Scientist: The target is a bacterial DUF4375 domain-containing protein, with this sequence: MRLVEIKGLFEMDAGAPSPLIISNDTELVVCFYVDNEVMTDLSERNTGYEIGVVVIKFKGYLYYNFGLPGNETLRGHPYYKLGIKSFGFYELLDSDLINKLKQIEKVHPYYNAAKWDGFRHFILTFHDNMFECVSSEFDVIREEMSVYNKAYSVLSSIATKHL

The starting design is an 81-residue minibinder: MNPFLQRVTQDLYDDAMRELERLERAPASDRTEDELERLIRILRRTAFLALENGNDELAARARRALERAKAALERHRARRQ

Predicted starting complex, target first:
Amino acid sequence: MRLVEIKGLFEMDAGAPSPLIISNDTELVVCFYVDNEVMTDLSERNTGYEIGVVVIKFKGYLYYNFGLPGNETLRGHPYYKLGIKSFGFYELLDSDLINKLKQIEKVHPYYNAAKWDGFRHFILTFHDNMFECVSSEFDVIREEMSVYNKAYSVLSSIATKHL
Amino acid sequence: MNPFLQRVTQDLYDDAMRELERLERAPASDRTEDELERLIRILRRTAFLALENGNDELAARARRALERAKAALERHRARRQ
Repeated sequence: MRLVEIKGLFEMDAGAPSPLIISNDTELVVCFYVDNEVMTDLSERNTGYEIGVVVIKFKGYLYYNFGLPGNETLRGHPYYKLGIKSFGFYELLDSDLINKLKQIEKVHPYYNAAKWDGFRHFILTFHDNMFECVSSEFDVIREEMSVYNKAYSVLSSIATKHL
Repeated sequence: MNPFLQRVTQDLYDDAMRELERLERAPASDRTEDELERLIRILRRTAFLALENGNDELAARARRALERAKAALERHRARRQ
């Protein structure tokens, strides 16, 4: 297994990313706050604090989980020795989770091993939780609105698309 | 005005106020300062969400709570020297 950090897309809010997960049978969307402006000293005047949200749409998802560990217990996670850190976005190559899911799928009469060549294991580390999923790809969208307003909009869009 | 988002905003504000009151009584420490910095971010976002929903009264309350949280942080920092 080898962990690769996905850089250059956003800087997660290390104080309060406040992730929201919106999913149904086919759609998986994760929304969280990002840093749009860095404050170096609270006693100094800044130009203002802007609200920035990243939306990640995971396409063709097969699995996700969301829960422990938080940042204070991340060192207890099996991926810690691979260099995982809080407030990051990663891909895990030669994924143990993908291998586990392949073993479950092998009982299917139409099992197709080649299907799995297109799937990737993604990980997001937040303040209190870790998110991970298995999907084919992702799209990143940046918004300037509250994460709750965006999540509501995402849910509405998913509902309309399936009607 | 979206009633679900209004309810979420009110709950966020109420939770933030309970946390602020707790932190104002907490001992000065690195943990208390980190928690106050996090709360300041939450309150800014709560005020913004209230404005997005057209709730000017709640936005004003969240802004006053934000200033109260900033003052608490400054007091805790002063005691740490």

How does it sit?

Colleague: Every structure and binding effect here is a computed prediction rather than a measurement. The binder's second helix makes most of the contacts. Its R31, R38, R41 and R45 form salt bridges with the target's E72, D128 and D13, while its F48, L49 and E52 meet target I51 and the stretch from M145 to N149. The binder's first helix and the loop before it lie against Y148, N149 and Y152 on a target helix.

Scientist: Call the best design at any point the parent. Does N2L/L73F compromise recognition of the target?

Colleague: Yes, predicted recognition is compromised, so the parent stays. Binder N2, in the opening loop, hydrogen-bonds to target Y152. Leucine still touches the ring but cannot make that bond, and binder L5 loses contact with target N149. Position 73, in the third helix, has no steady target contact with either side chain. The lost bond is a plausible cause, but the mutant doesn't separate the swaps.

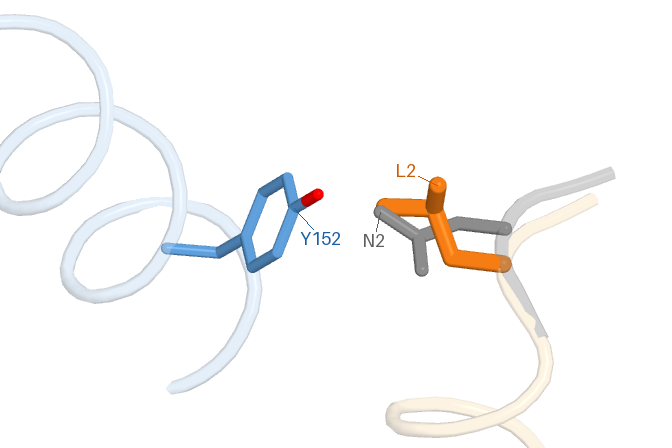
N2L beside target Y152, with the old side chain in gray, the new one in orange and target residues in blue. Throughout, dashed lines are the polar contacts of just the one model drawn; the text counts only contacts that most of the models share.

Scientist: Does L49D disrupt the binder's association with the target?

Colleague: Yes, association is disrupted in the model, and the swap is dropped. Binder L49, on the second helix, rests against target S146 and Y148. Aspartate only grazes them and Y33, and binder R41 also fits less closely against target D13. A short, charged side chain probably covers this aromatic patch poorly and is costly to shield from water.

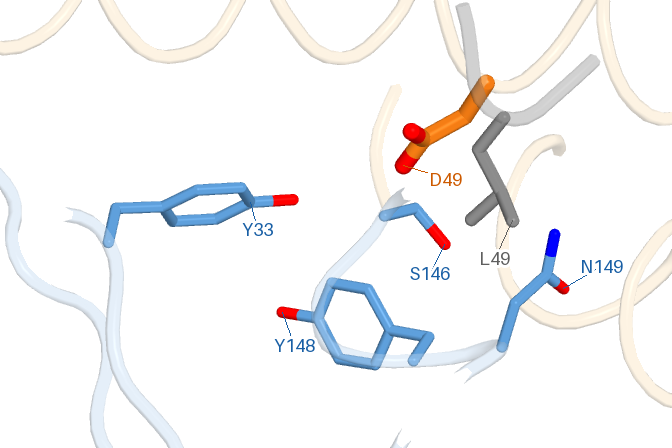
L49D with target Y33, S146, Y148 and N149.

Scientist: What happens to affinity when L49F is introduced instead?

Colleague: Predicted affinity holds about steady, and the parent is kept. Phenylalanine meets target S146 and Y148 as leucine does. Binder E52 moves against S146, but binder N2 fits less closely against Y152, and L5 loses Y148 and N149. The ring seems to fit, with any benefit perhaps offset by those losses.

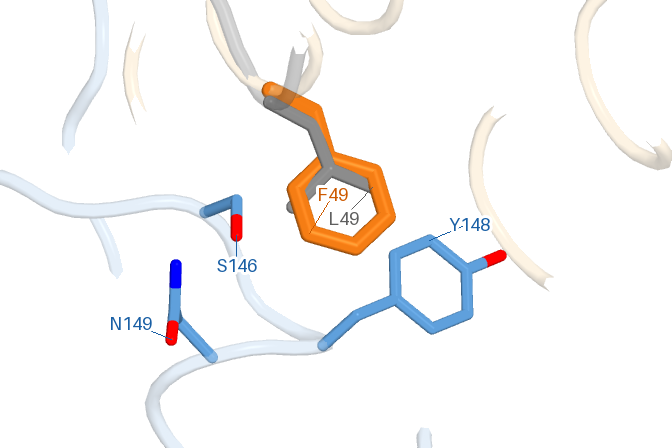
L49F with target S146, Y148 and N149.

Scientist: How is the thermodynamic favourability of binding affected by R41Y?

Colleague: It is predicted to go down sharply, so R41 stays. This arginine on the binder's second helix lies against target D13 and G15 and forms a salt bridge with D13. With tyrosine, the binder has no reliable placement, so there are no new contacts to describe. I infer that this acidic loop needs the positive charge, the flexible reach, or both.

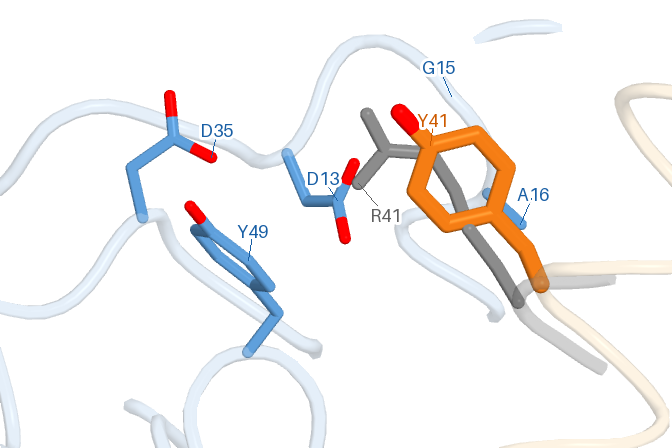
R41Y with target D13, G15, A16, D35 and Y49.

Scientist: Is the R45Y mutant a weaker or stronger partner for the target?

Colleague: Stronger, the prediction suggests, and it becomes the parent. Binder R45, one helical turn beyond R41, has a salt bridge to target D13, a hydrogen bond to the A16 backbone, and contact with Y33 and I51. Tyrosine gives up the salt bridge and backbone bond, but hydrogen-bonds to D13 and sits against D13, Y33 and I51. Binder F48 and E52 also settle against target S146. A ring tipped with a hydroxyl probably suits a site that is partly hydrophobic and partly acidic.

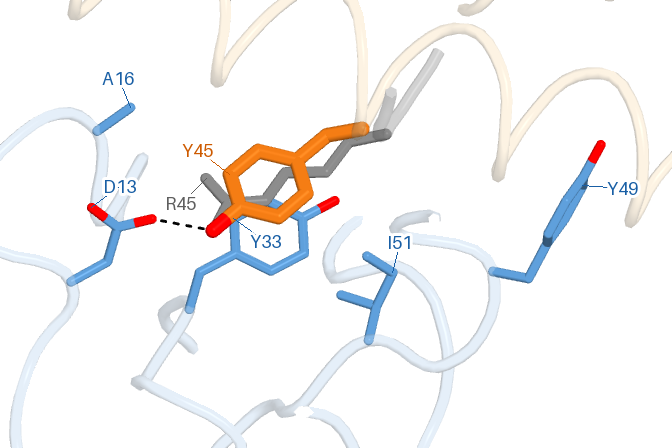
R45Y with target D13, A16, Y33, Y49 and I51.

Scientist: Does R44N compromise recognition?

Colleague: No, modelled recognition is essentially unaffected, and the swap isn't kept. In this parent, R44 on the second helix only brushes target M39, T47 and G48. Asparagine makes closer contact with G48, to no evident benefit. The arginine seems to contribute little at this edge of the interface.

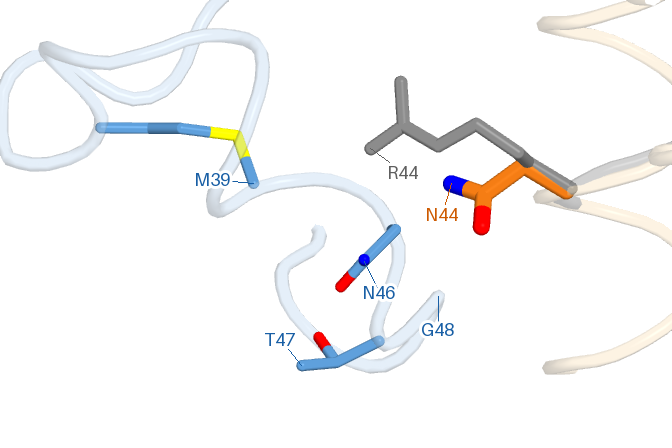
R44N with target M39, N46, T47 and G48.

Scientist: Does F48V disrupt association?

Colleague: No, association is predicted to be promoted, and this mutant is the new parent. Binder F48, on the second helix, touches target Y49, I51, M145 and S146. Valine keeps only I51, and binder E52 fits less closely against target N149. These losses don't explain the gain. Perhaps the smaller side chain lets the helix seat more comfortably.

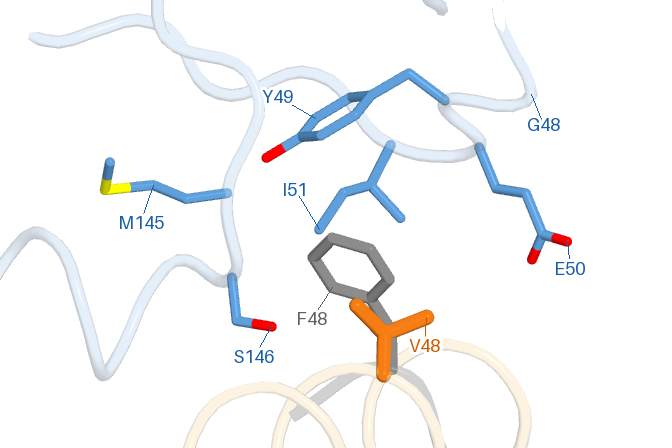
F48V with target G48, Y49, E50, I51, M145 and S146.

Scientist: What happens to affinity with R38Q/R44Y?

Colleague: Computed affinity stays about level, so neither swap is carried forward. Binder R38, earlier on the second helix, forms a salt bridge with target D128, hydrogen-bonds to the G15 backbone and leans on G15 and H127. Glutamine hardly reaches them. Meanwhile, tyrosine at 44 replaces a faint contact with target E50 by lying against Y49 and E50 and hydrogen-bonding to the E50 backbone. Binder L51 also gains contact with Y49. A loss at 38 may be cancelling a gain at 44, though neither swap is isolated.

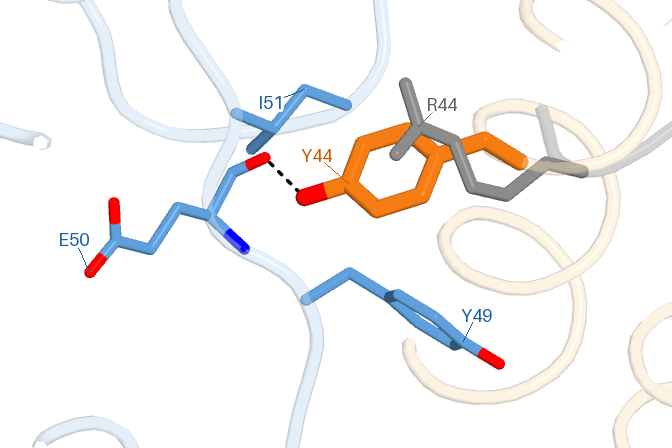
R44Y with target Y49, E50 and I51.

Scientist: How does R38A alone affect the favourability of binding?

Colleague: It goes down in the prediction, and R38 stays. Alanine just skims target G15 and A16, without the D128 salt bridge or the G15 backbone bond. Binder L5 gains contact with target Y152, which evidently doesn't compensate. Arginine's length and charge seem useful for linking these target loops.

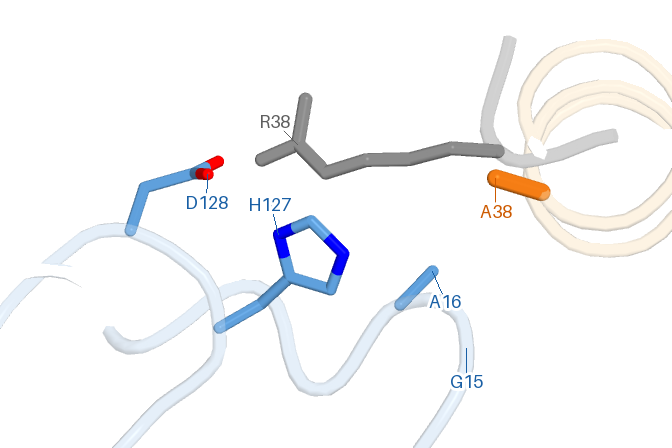
R38A with target G15, A16, H127 and D128.

Scientist: Is R44H/L49Q a weaker or stronger partner?

Colleague: Stronger, according to the model, and both swaps enter the parent. Binder H44 hydrogen-bonds to the backbone of target E50, a residue the arginine scarcely reaches. At 49, leucine bonds to target S146 only through its backbone. Glutamine offers an amide, hydrogen-bonds to S146 and keeps the contact with S146 and Y148. Binder N53 gains a hydrogen bond to target N149, E52 closes against N149, and L5 meets Y152. Adding polar bonds while preserving the fit may explain the gain, but neither swap can take the credit alone.

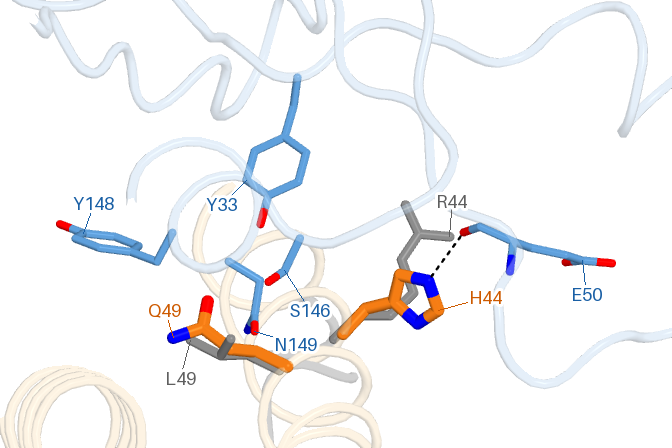
L49Q and R44H with target Y33, E50, S146, Y148 and N149.

Scientist: Does L5A compromise recognition?

Colleague: Yes, predicted recognition is severely compromised, and the parent stands. Binder L5, on the first helix, nestles against target Y148, N149 and Y152. With alanine, the model finds no convincing arrangement for the complex. A methyl group is probably too small to cover those tyrosines, which suggests that this leucine anchors the first helix.

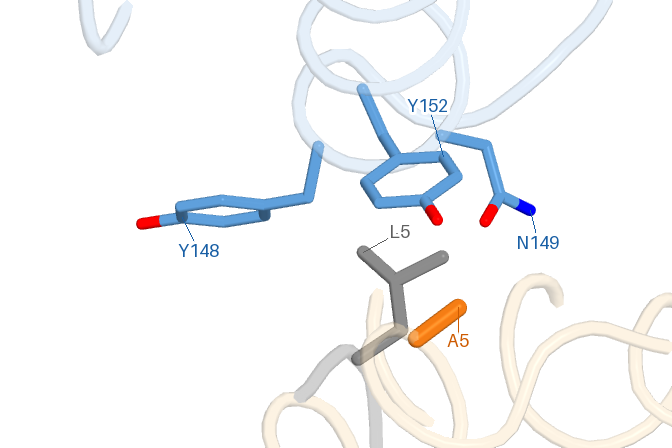
L5A with target Y148, N149 and Y152.

Scientist: Does R41F disrupt association?

Colleague: Yes, modelled association is badly disrupted, so the swap is rejected. In this parent, binder R41 forms salt bridges with both D13 and D35 of the target and still touches G15. Phenylalanine can offer those carboxylates neither charge nor hydrogen bonds, and the binder's position becomes uncertain. As with tyrosine, aromatic bulk seems no substitute here.

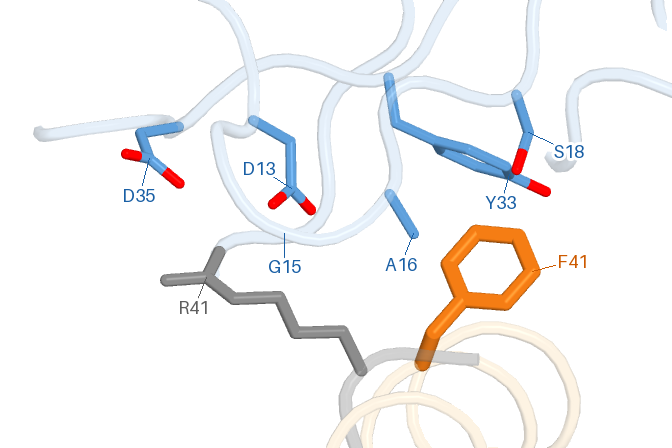
R41F with target D13, G15, A16, S18, Y33 and D35.

Scientist: What happens to affinity when Y45M is introduced?

Colleague: Predicted affinity falls, and binder Y45 is retained. Methionine keeps the contact with target Y33 but loses I51 and D13, including the hydrogen bond. Hydrophobic character alone appears insufficient. Arginine and tyrosine each engage both the aspartate and the hydrophobic surface, and tyrosine fares best.

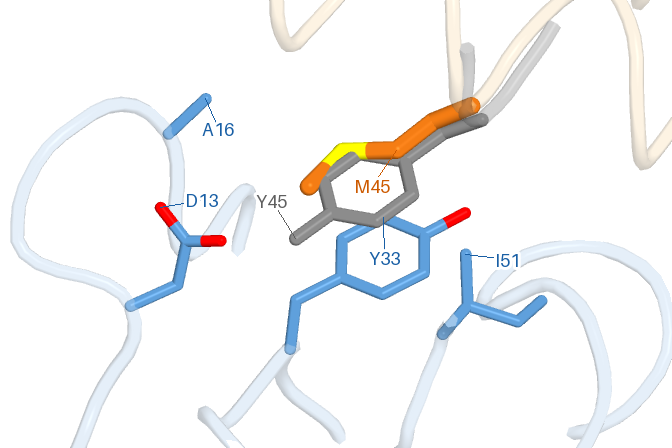
Y45M with target D13, A16, Y33 and I51.

Scientist: How does R41A/E52Y affect the favourability of binding?

Colleague: It drops steeply in the prediction, leaving the parent unchanged. Alanine cannot make binder R41's salt bridges to target D13 and D35. Binder E52, late in the second helix, lies against target M145, S146 and N149, hydrogen-bonding to N149 and to both the backbone and side chain of S146. Tyrosine is unlikely to reproduce that arrangement. The mutant has no dependable bound structure, and either swap or both could be responsible.

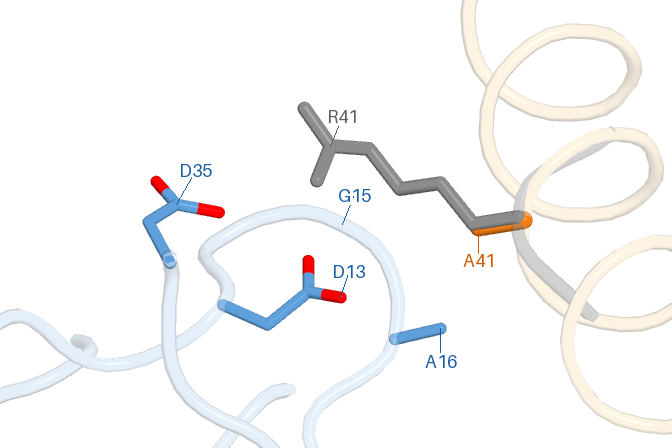
R41A, laid onto the parent's pose, with target D13, G15, A16 and D35.

Scientist: Is R38E a weaker or stronger partner?

Colleague: Far weaker, by prediction, so it is set aside. Binder R38 now hydrogen-bonds to target H127 as well as holding the G15 backbone and D128. With glutamate, the binder can't be placed with confidence. The swap would put a negative charge near D128, and repulsion could explain why it looks more damaging than simply trimming to alanine.

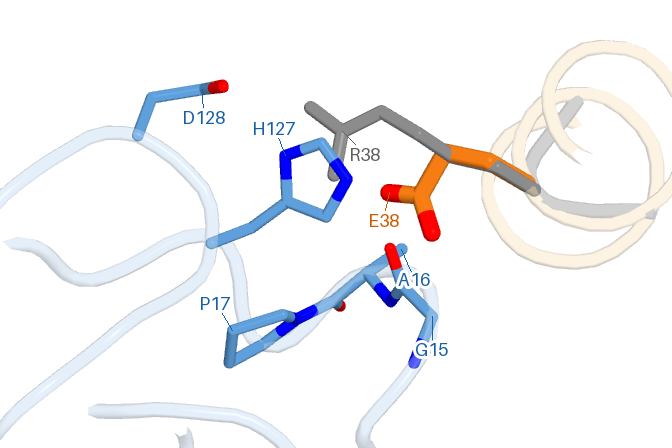
R38E, laid onto the parent's pose, with target G15, A16, P17, H127 and D128.

Scientist: Does Q49S compromise recognition?

Colleague: Yes, computed recognition suffers, and Q49 stays in the binder. Serine makes only slight contact with target S146, losing the hydrogen bond and Y148. The bond from binder N53 to target N149 disappears too. Reach seems to matter more than polarity here: leucine, phenylalanine and glutamine all cover S146 and Y148, while the shorter aspartate and serine do not.

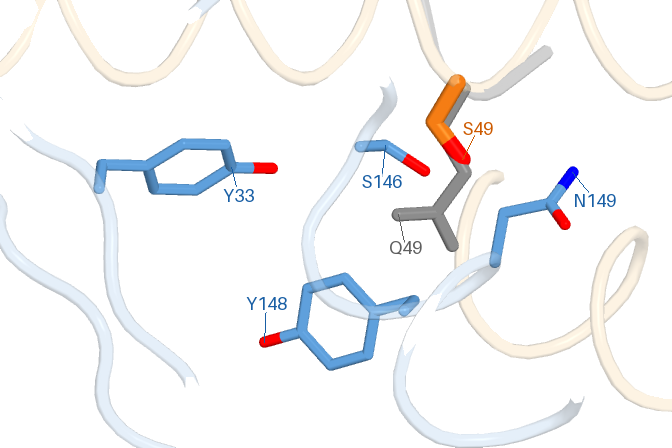
Q49S with target Y33, S146, Y148 and N149.

Scientist: Does E52R disrupt association?

Colleague: Yes, association is predicted to be heavily disrupted, and the swap is discarded. Binder E52's carboxylate can accept hydrogen bonds from target S146 and N149. Arginine is longer, oppositely charged and a donor, and the mutant yields no trustworthy complex. This site probably needs a compact acceptor, even though other parts of the target suit arginine.

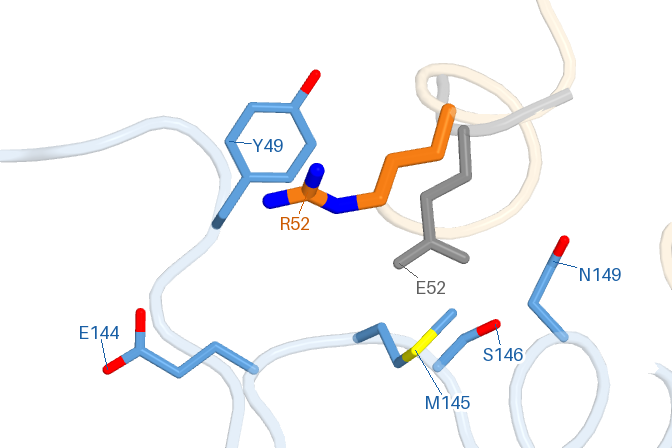
E52R, laid onto the parent's pose, with target Y49, E144, M145, S146 and N149.

Scientist: Which design comes out best overall?

Colleague: The one carrying R44H/R45Y/F48V/L49Q. It is predicted to bind far better than the start, with a confidently modelled interface. Its sequence is: MNPFLQRVTQDLYDDAMRELERLERAPASDRTEDELERLIRILHYTAVQALENGNDELAARARRALERAKAALERHRARRQ

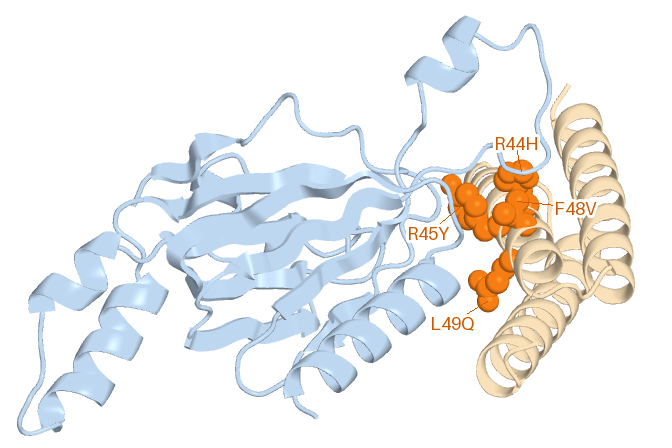
The whole final complex, with the target in pale blue, the binder in pale orange and the side chains that differ from the start as orange spheres.

Scientist: So what does this target want from a binder?

Colleague: The predictions favor arginines at binder positions 38 and 41, facing target D128 and the D13/D35 pair. They favor tyrosine at 45, joining D13 to Y33 and I51, and the smaller valine over phenylalanine at 48. Position 49 needs enough length to reach S146 and Y148. Glutamine serves there alongside histidine at 44, a more tolerant position. Glutamate at 52 ties down S146 and N149, and leucine at 5 covers Y148 and Y152. Binder N2, V8, L12 and R31 also make contacts, though their individual worth is untested.

The predictions argue against alanine or glutamate at 38, aromatics at 41, methionine at 45, short side chains at 5 or 49, and arginine at 52. Each side chain has to match its own patch of the target, and more contact alone doesn't guarantee better predicted binding.